Side-chain requirements for an antibody against Helicobacter pylori jhp_0960

The site on the UPF0150 protein jhp_0960 from Helicobacter pylori posed a problem of mixed chemistry. Its strands and helical face displayed hydrophobic side chains among acidic ones, so a binder had to cover nonpolar surface while leaving nearby carboxylates either solvated or paired.

Target sequence: MLINAVIEKDENGYFAFVPFLKGCVSQGKSYEEALRNIKEAIELYLGDLEADELAFLSKKNSVIAPIEIAFA

Starting antibody Fv: VH: EVQLVQSGAEVKKPGSSVKVSCKASGYTFKFQFMSWVRQAPGQGLEWMGVILPFLDLRNYAQKFQGRVTITADESTSTAYMELSSLRSEDTAVYYCARLQGGRGGAMDYWGQGTLVTVSS VL: NFMLTQPHSVSESPGKTVTISCTRSSGKISGSYVQWYQQRPGSAPTTVIYENSKRPSGVPDRFSGSIDSSSNSASLTISGLKTEDEADYYCQSAKPKSLYVVFGGGTKLTVL

Co-folded model of the target and the binder:
């Protein structure tokens, strides 16, 4: 099962969140730490789902598409 | 360094409301959960609710549903807890605590506490 | 929802070892992380154990945490007990999806 996370960086480190899993977030001092932490957060979150919720999530078909915009 | 600084002690009458503030510094406020926990005299810790300011995502303990409102102001890095219809049983120290979301809910930094006294 | 049950009080002599239990009423203890907090009179709680067994910076290594799936419980162990360890101790866990937090009832540790 593949689940997409978004990782943002600011002056305080890296923030990670999962758009499809409301409230599934984590942080790290590095990109790699944030990636490890969000994976763990996802696993814990999925373990708290009911069986029908988990089955529904596993059937989702989604993509992340980067969109280039010419903006002045 | 992370700091959580709460507003001062309050004395309230039954039936009124109280709003306690918690000003955060030393981290990106909107990206962390803020939780509220109270402790009545001689009693244990009682979780009230939580907010993630980034998404305005809130959840409240069943006991306080309908009486508690937790909010956040990202521009001032300040969380608020408002408890309405106060009774003498609501006399407690109210804490804010930063909650590590997605990793089992650890509260790693705590405010100093705000004593709210409800008396006639 | 679930409850976390702790003994009301425990006591032990300086230099000895004490263990404080935290038993989960429903669902598996291993389904989320367990934290432990120390609270001295008049002070806010401070974290002594997080994620079952990890210590924050500044917490002595004589504090340790563990979980036991067979008894569905967590334990805080304090070895080399000091009089400064006299405090209230709370376990805490959560349900990650629902953002629901549970505290144990607290344990008063007396060092005699």
């Amino acid at each position: 099962m593949l689940i997409n996370a978004v990782i943002e960086k600011d002056e305080n480190g890296y923030f990670a969140f999962v758009p499809f899993l409301k409230g599934c977030v984590s942080q790290g001092k590095s990109y790699e730490e944030a990636l490890r932490n969000i994976k763990e957060a996802i696993e814990l979150y999925l373990g708290d789902l009911e069986a029908d919720e988990l089955a529904f999530l596993s059937k989702k078909n989604s993509v992340i598409a980067p969109i280039e915009i010419a903006f002045a | 360094e992370v700091q959580l600084v709460q507003s001062g002690a309050e004395v309230k009458k039954p039936g009124s409301s109280v709003k306690v503030s918690c000003k955060a510094s030393g981290y990106t406020f909107k990206f962390q959960f803020m939780s509220w926990v109270r402790q009545a005299p001689g009693q244990g810790l009682e979780w009230m609710g939580v907010i993630l300011p980034f998404l305005d995502l809130r959840n409240y303990a069943q006991k306080f549903q309908g009486r508690v409102t937790i909010t956040a102001d990202e521009s001032t890095s300040t969380a608020y807890m408002e408890l309405s219809s106060l009774r003498s049983e609501d006399t407690a120290v109210y804490y804010c605590a930063r909650l590590q979301g997605g990793r089992g809910g650890a509260m790693d930094y705590w405010g100093q506490g705000t004593l709210v006294t409800v008396s006639s | 929802n679930f409850m976390l049950t702790q003994p009301h009080s425990v006591s032990e002599s300086p230099g000895k070892t004490v263990t404080i239990s935290c038993t989960r009423s429903s669902g598996k203890i291993s389904g989320s992380y367990v934290q432990w907090y120390q609270q001295r009179p008049g002070s806010a709680p401070t974290t002594v154990i997080y994620e079952n067994s990890k210590r924050p910076s500044g917490v002595p290594d004589r504090f340790s945490g563990s979980i036991d799936s067979s008894s569905n419980s967590a334990s805080l162990t304090i070895s080399g007990l000091k009089t400064e360890d006299e405090a209230d101790y709370y376990c805490q866990s959560a349900k990650p999806k629902s953002l629901y937090v549970v505290f144990g009832g607290g344990t008063k540790l007396t060092v005699l």

Numbering runs sequentially along each chain, without an antibody numbering scheme. Binder residues are labelled heavy or light, and all others belong to the target. Every structure and binding effect described here was computed, and none was measured.

In the starting design, the first running best, heavy CDR1 and CDR2 lay over the target strands around F15, F17, V25 and Q27. Heavy CDR3 reached helical N37 and E40, and the light chain covered the helical surface from E40 to D48.

1. Following substitution of G to S at heavy position 101, the target was predicted to be bound less well than by the running best. The glycine, in CDR3, had only grazed V25 and S26. Serine packed against V25, but heavy F54 left F17 and heavy R103 lost its hydrogen bond to N37, suggesting that accommodating it disturbed other contacts.

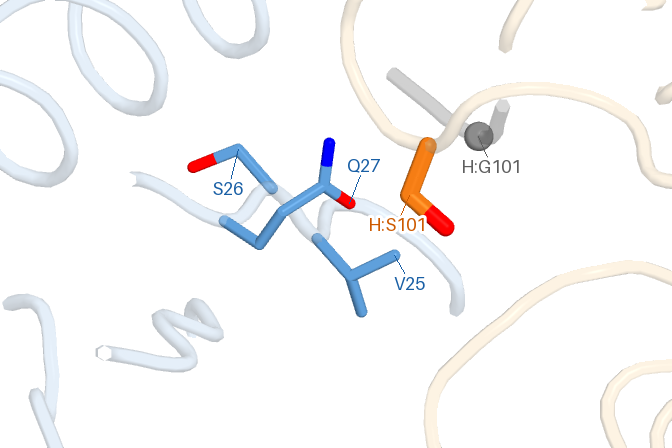
G to S at heavy position 101, with the old residue in gray, the new in orange, and target V25, S26 and Q27 in blue. Throughout, dashed lines are the polar contacts of just the one model drawn; some don't hold up in repeat predictions, and the text doesn't count them.

2. The predicted effect of K to S at light position 95 was weaker binding. The lysine, in CDR3, had lain at the edge of contact with D48, whereas serine formed a hydrogen bond to it. A positive charge near this acidic residue may have been worth more than the new bond.

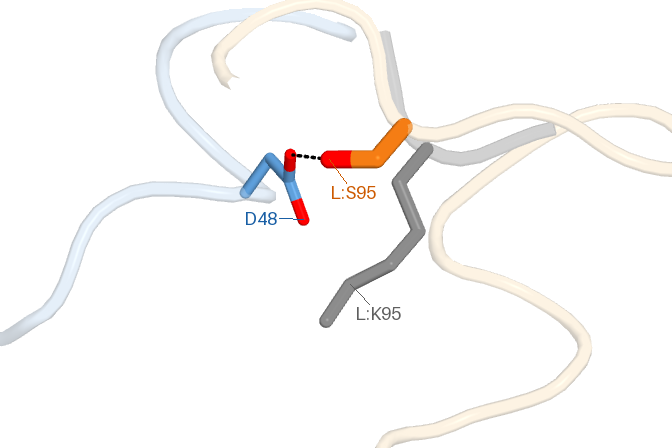
K to S at light position 95, beside target D48.

3. The next substitution was R to S at heavy position 103. It left predicted binding about the same. Arginine had formed a salt bridge with E40 and a hydrogen bond with N37, while serine made no lasting contact. New backbone hydrogen bonds, including those from heavy G101 to Q27 and heavy G102 to V25, may have compensated.

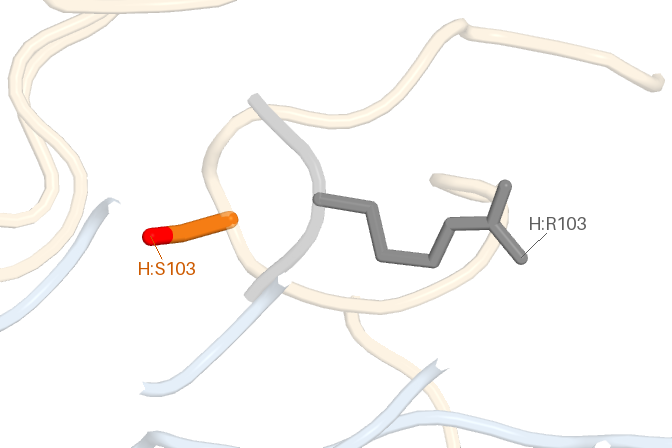
R to S at heavy position 103, with the old binder superimposed on the new pose.

4. After Y to P at light position 33, the target was expected to be bound about as well as before. Proline preserved this CDR1 position's packing against L44 but gave up the tyrosine's hydrogen bond and packing with E40. Those contacts appeared replaceable, perhaps because light S98 gained hydrogen bonds to D48.

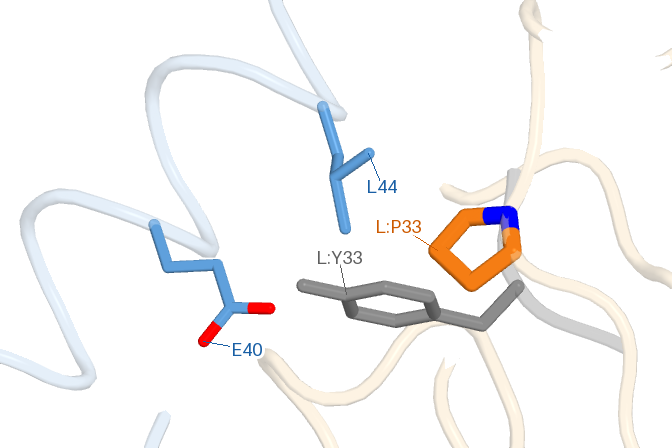
Y to P at light position 33, with target E40 and L44.

5. The computed effect of P to F at light position 96 was neither stronger nor weaker binding. Proline had rested against L44 and D48. Phenylalanine covered L44 and Y45, and its backbone bonded to D48, but heavy-chain contacts with K22, Q27 and N37 were lost, possibly cancelling any local benefit.

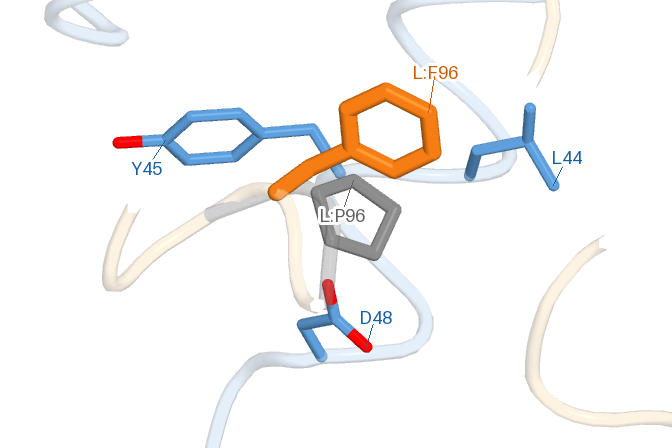
P to F at light position 96, with target L44, Y45 and D48.

6. This trial concerned F to T at heavy position 33. It made little difference to modelled binding. The CDR1 ring had lain over G23 and V25, where the shorter threonine held no stable contact. Heavy CDR3 gained contacts with neighbouring S26 and Q27, which may have offset the loss.

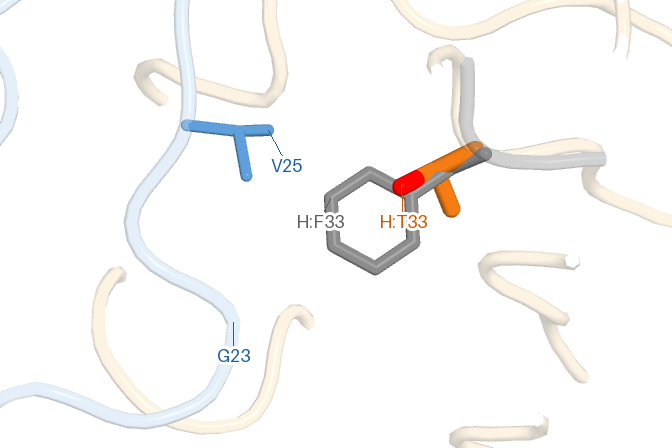
F to T at heavy position 33, with target G23 and V25.

7. Following Y to R, T to Q and Q to L at heavy positions 27, 28 and 32, with K to D at light position 95, predicted binding was far worse. Heavy T28 had hydrogen-bonded to D10 and N12, and heavy Q32 to target Q27. No reliable pose emerged for the variant. Loss of those bonds or repulsion between the new aspartate and D48 was plausible, but neither was isolated.

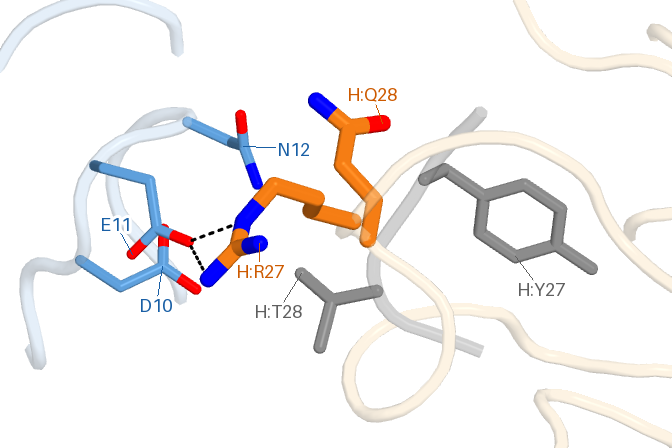
Y to R and T to Q at heavy positions 27 and 28, near target D10, E11 and N12.

8. The expected result of G to V at heavy position 104 was essentially unchanged binding. The CDR3 glycine had merely brushed L44, and valine found no consistent partner, so its added hydrophobic surface apparently went unused.

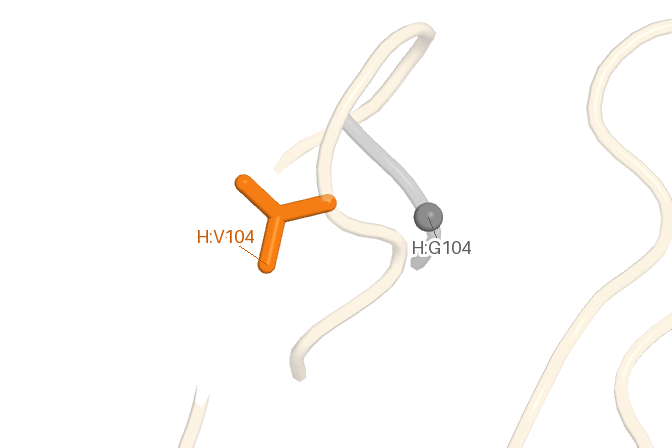
G to V at heavy position 104, in close-up.

9. Next came Q to T, F to V and L to S at heavy positions 32, 54 and 57, with K to Y at light position 95. Together they severely weakened predicted binding, leaving the pose uncertain. The three heavy residues had contacted Q27, the F15 and F17 pair, and K22, respectively. Shortening all three may have uncovered too much of this face, although a positive charge near D48 was also removed.

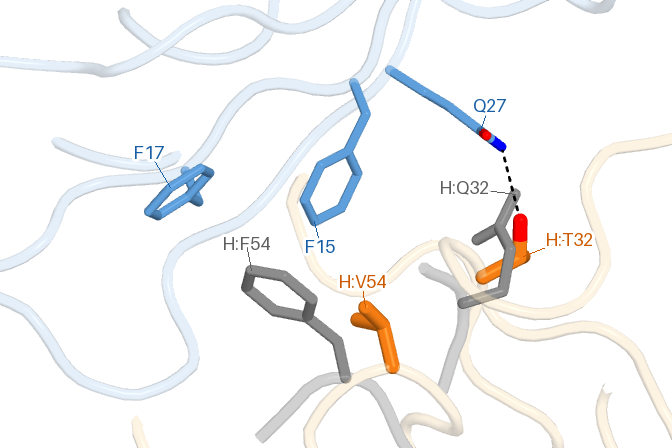
Q to T and F to V at heavy positions 32 and 54, with target F15, F17 and Q27.

10. With G to V at heavy position 101, the target was predicted to be bound far less well, and the binder could not be placed reliably. Glycine had sat just beside V25 and S26. With the surrounding residues unchanged, the loop may have lacked the room or backbone freedom for a branched side chain.

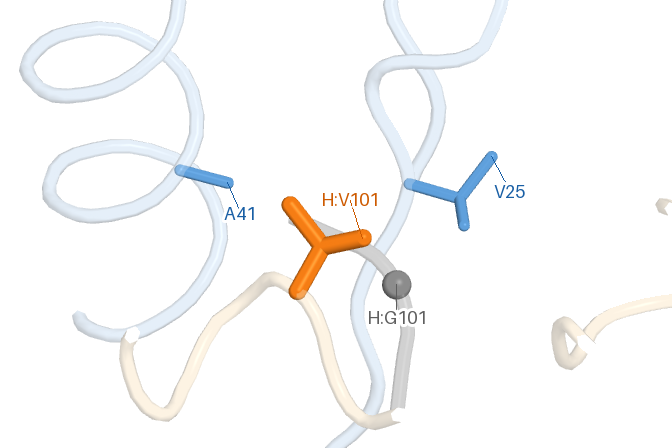
G to V at heavy position 101, with target V25 and A41.

11. The modelled effect of F to E, L to E and R to Q at heavy positions 33, 57 and 103, with P to H at light position 96, was a large drop in predicted binding. The original residues had touched K22, G23, V25 and the helical face, and no dependable pose remained. Exchanging hydrophobic groups for carboxylates against an acidic target was probably unfavourable, though individual contributions could not be separated.

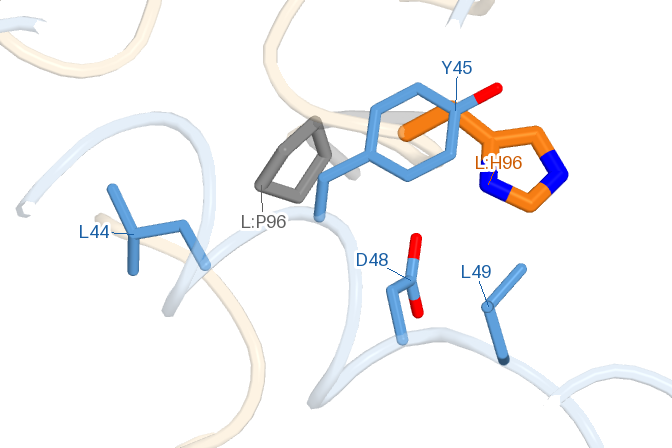
P to H at light position 96, with target L44, Y45, D48 and L49.

12. This trial concerned P to V at light position 96. It hurt predicted binding. Like phenylalanine, valine traded proline's packing on D48 for packing on Y45 and a backbone hydrogen bond to D48, so its own contacts did not explain the difference. Light Y33 lost contact with L44 here, which may have contributed.

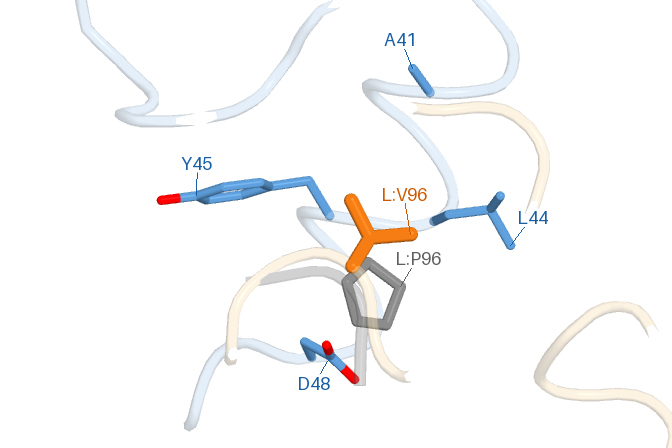
P to V at light position 96, with target A41, L44, Y45 and D48.

13. Following F to H at heavy position 31, the target was predicted to be bound better, and this variant became the running best. Histidine kept the packing against F15 and the backbone hydrogen bond to Q27, while heavy Q32 lost its own bond to Q27. The contacts did not account for the gain, although a more polar ring may have suited nearby E8 and D10.

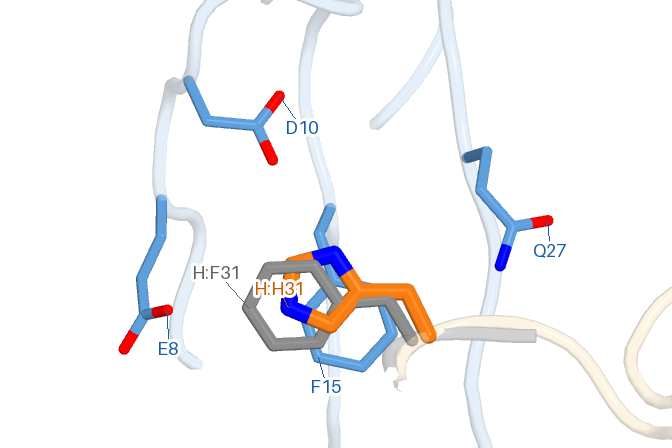
F to H at heavy position 31, with target E8, D10, F15 and Q27.

14. The computed effect of G to S at heavy position 101, now alongside heavy H31, was again weaker binding. Glycine had made no persistent contact. Serine and heavy L52 both met V25 while heavy F33 lost it, suggesting that the new packing came at the expense of the old.

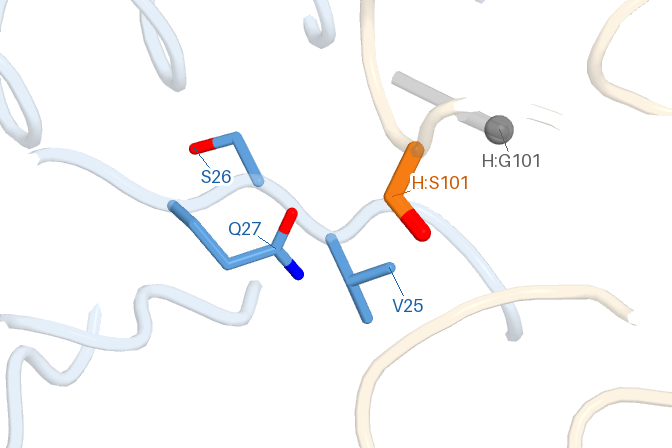
G to S at heavy position 101, with target V25, S26 and Q27.

15. Next came F to Y and L to F at heavy positions 54 and 55, with K to R and K to S at light positions 95 and 97. The set helped predicted binding and was carried forward. In CDR2, heavy Y54 kept F15 and F17 and added a hydrogen bond to E8, while heavy F55 packed against F17 where leucine had only skimmed K22 and G23. Light R95 turned a marginal contact with D48 into a salt bridge. Light S97 gave up the lysine's contact with L49 and salt bridge to E53 but added a hydrogen bond to D48. Either region could have supplied the gain.

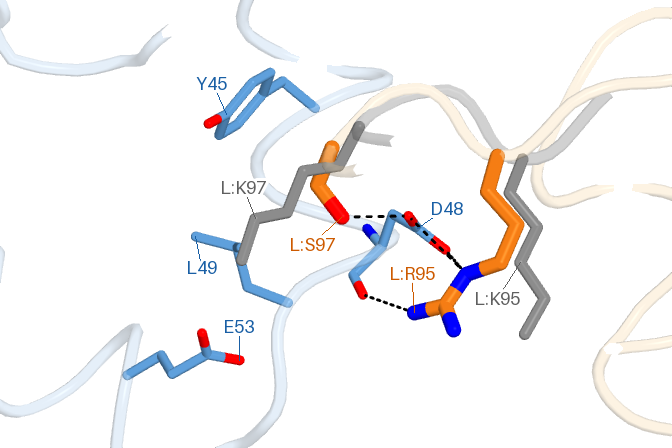
K to R and K to S at light positions 95 and 97, with target Y45, D48, L49 and E53.

16. After Y to F at heavy position 54, the target was expected to be bound about as well as by the running best, which retained tyrosine. Phenylalanine lost E8 but still covered F15 and F17. The hydroxyl therefore seemed dispensable, and the preceding gain probably arose among the other three substitutions.

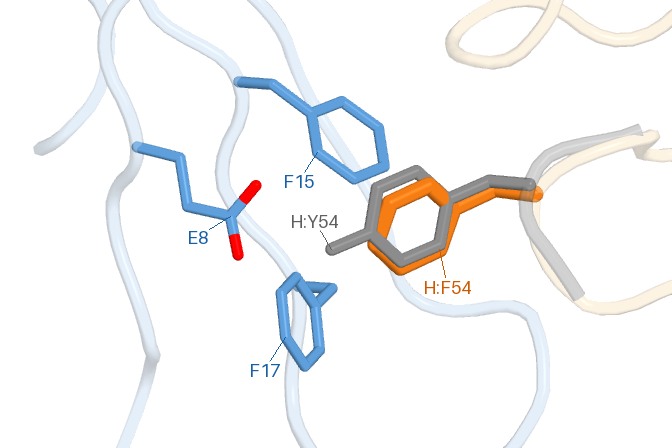
Y to F at heavy position 54, with target E8, F15 and F17.

17. The predicted effect of Q to Y at heavy position 32 was slightly stronger binding, and the substitution joined the running best. Both residues packed against target Q27, and no new contact appeared. The broader, more rigid ring may simply have covered that strand residue a little better.

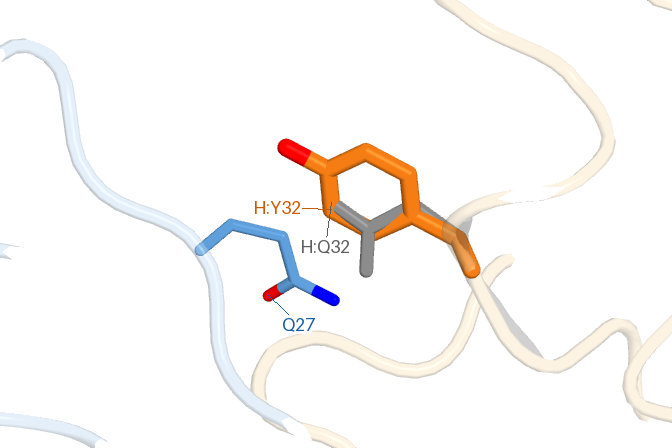
Q to Y at heavy position 32, beside target Q27.

18. This trial combined F to Y, Y to N, G to T and R to Y at heavy positions 33, 54, 101 and 103. It scarcely changed predicted binding and was not retained. Heavy Y33 kept V25 and hydrogen-bonded to the G23 backbone, while heavy Y103 replaced the E40 salt bridge with a hydrogen bond and packed across E40, A41 and L44. These gains may have balanced the loss of E8 and F17 by heavy N54. Heavy T101 only grazed Q27, so a side chain there appeared tolerable in these altered surroundings.

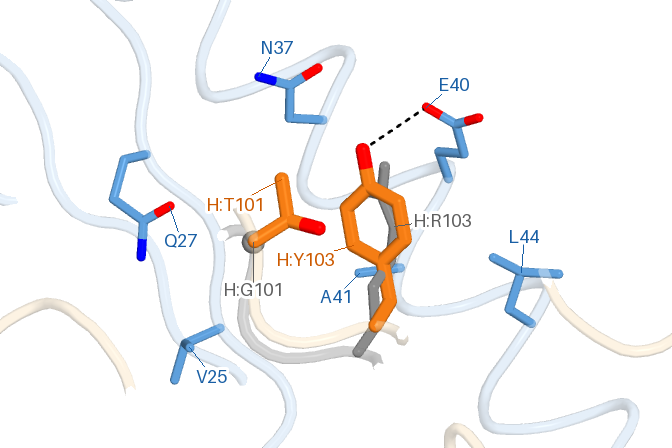
G to T and R to Y at heavy positions 101 and 103, with target V25, Q27, E40, A41 and L44.

19. Following H to G and R to G at heavy positions 31 and 103, with G to R and Y to K at light positions 31 and 33, modelled binding was probably worse. The glycines gave up packing on F15 and A41 and the E40 salt bridge. Light K33 kept L44 but lost E40, and light R31 hardly reached the target. Reduced coverage could explain a decline, even though light E51 no longer lay near the like-charged E40.

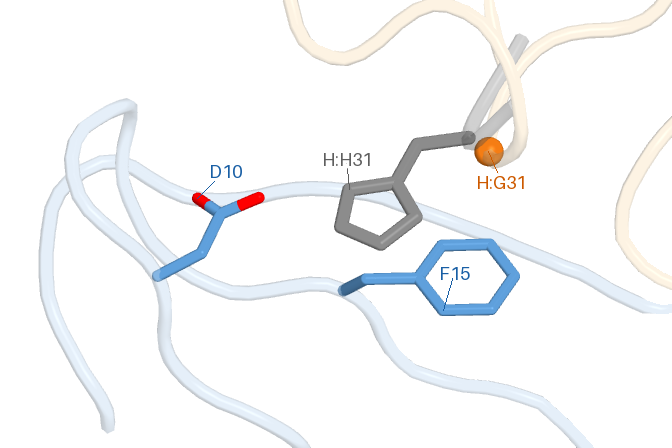
H to G at heavy position 31, with target D10 and F15.

The best design overall was that of trial 17, carrying heavy H31, Y32, Y54 and F55 with light R95 and S97. It was predicted to bind far better than the start, with a confidently modelled interface.

Final sequence: VH: EVQLVQSGAEVKKPGSSVKVSCKASGYTFKHYFMSWVRQAPGQGLEWMGVILPYFDLRNYAQKFQGRVTITADESTSTAYMELSSLRSEDTAVYYCARLQGGRGGAMDYWGQGTLVTVSS VL: NFMLTQPHSVSESPGKTVTISCTRSSGKISGSYVQWYQQRPGSAPTTVIYENSKRPSGVPDRFSGSIDSSSNSASLTISGLKTEDEADYYCQSARPSSLYVVFGGGTKLTVL

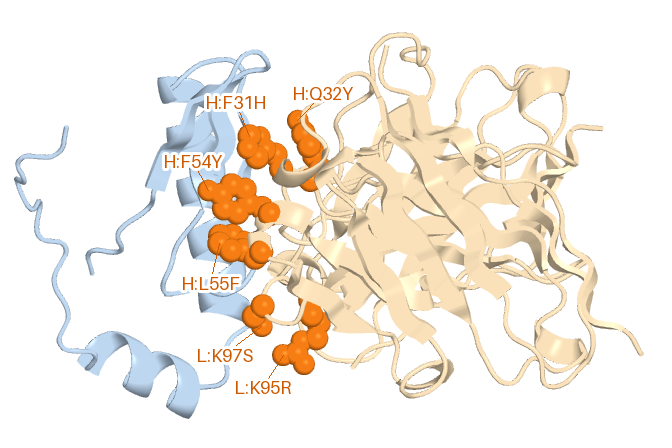
The final complex, with the target in pale blue, the binder in pale orange and side chains differing from the start as orange spheres.

Taken together, the predictions favoured aromatic coverage of the target strands: histidine at heavy 31 against F15, tyrosine by a small margin at heavy 32 against Q27, and either tyrosine or phenylalanine at heavy 54 over F15 and F17, accompanied by heavy F55. Heavy T28 supplied hydrogen bonds to D10 and N12. On the helical face, the favoured arrangement placed a positive residue at light 95 and serine at light 97 around D48, with proline or phenylalanine at light 96 against L44. Heavy 33, heavy 103 and light 33 each tolerated losing contacts individually. The predictions argued against serine or valine introduced alone at heavy 101, serine at light 95, valine at light 96, and stripping several contacting side chains at once without supplying new contacts.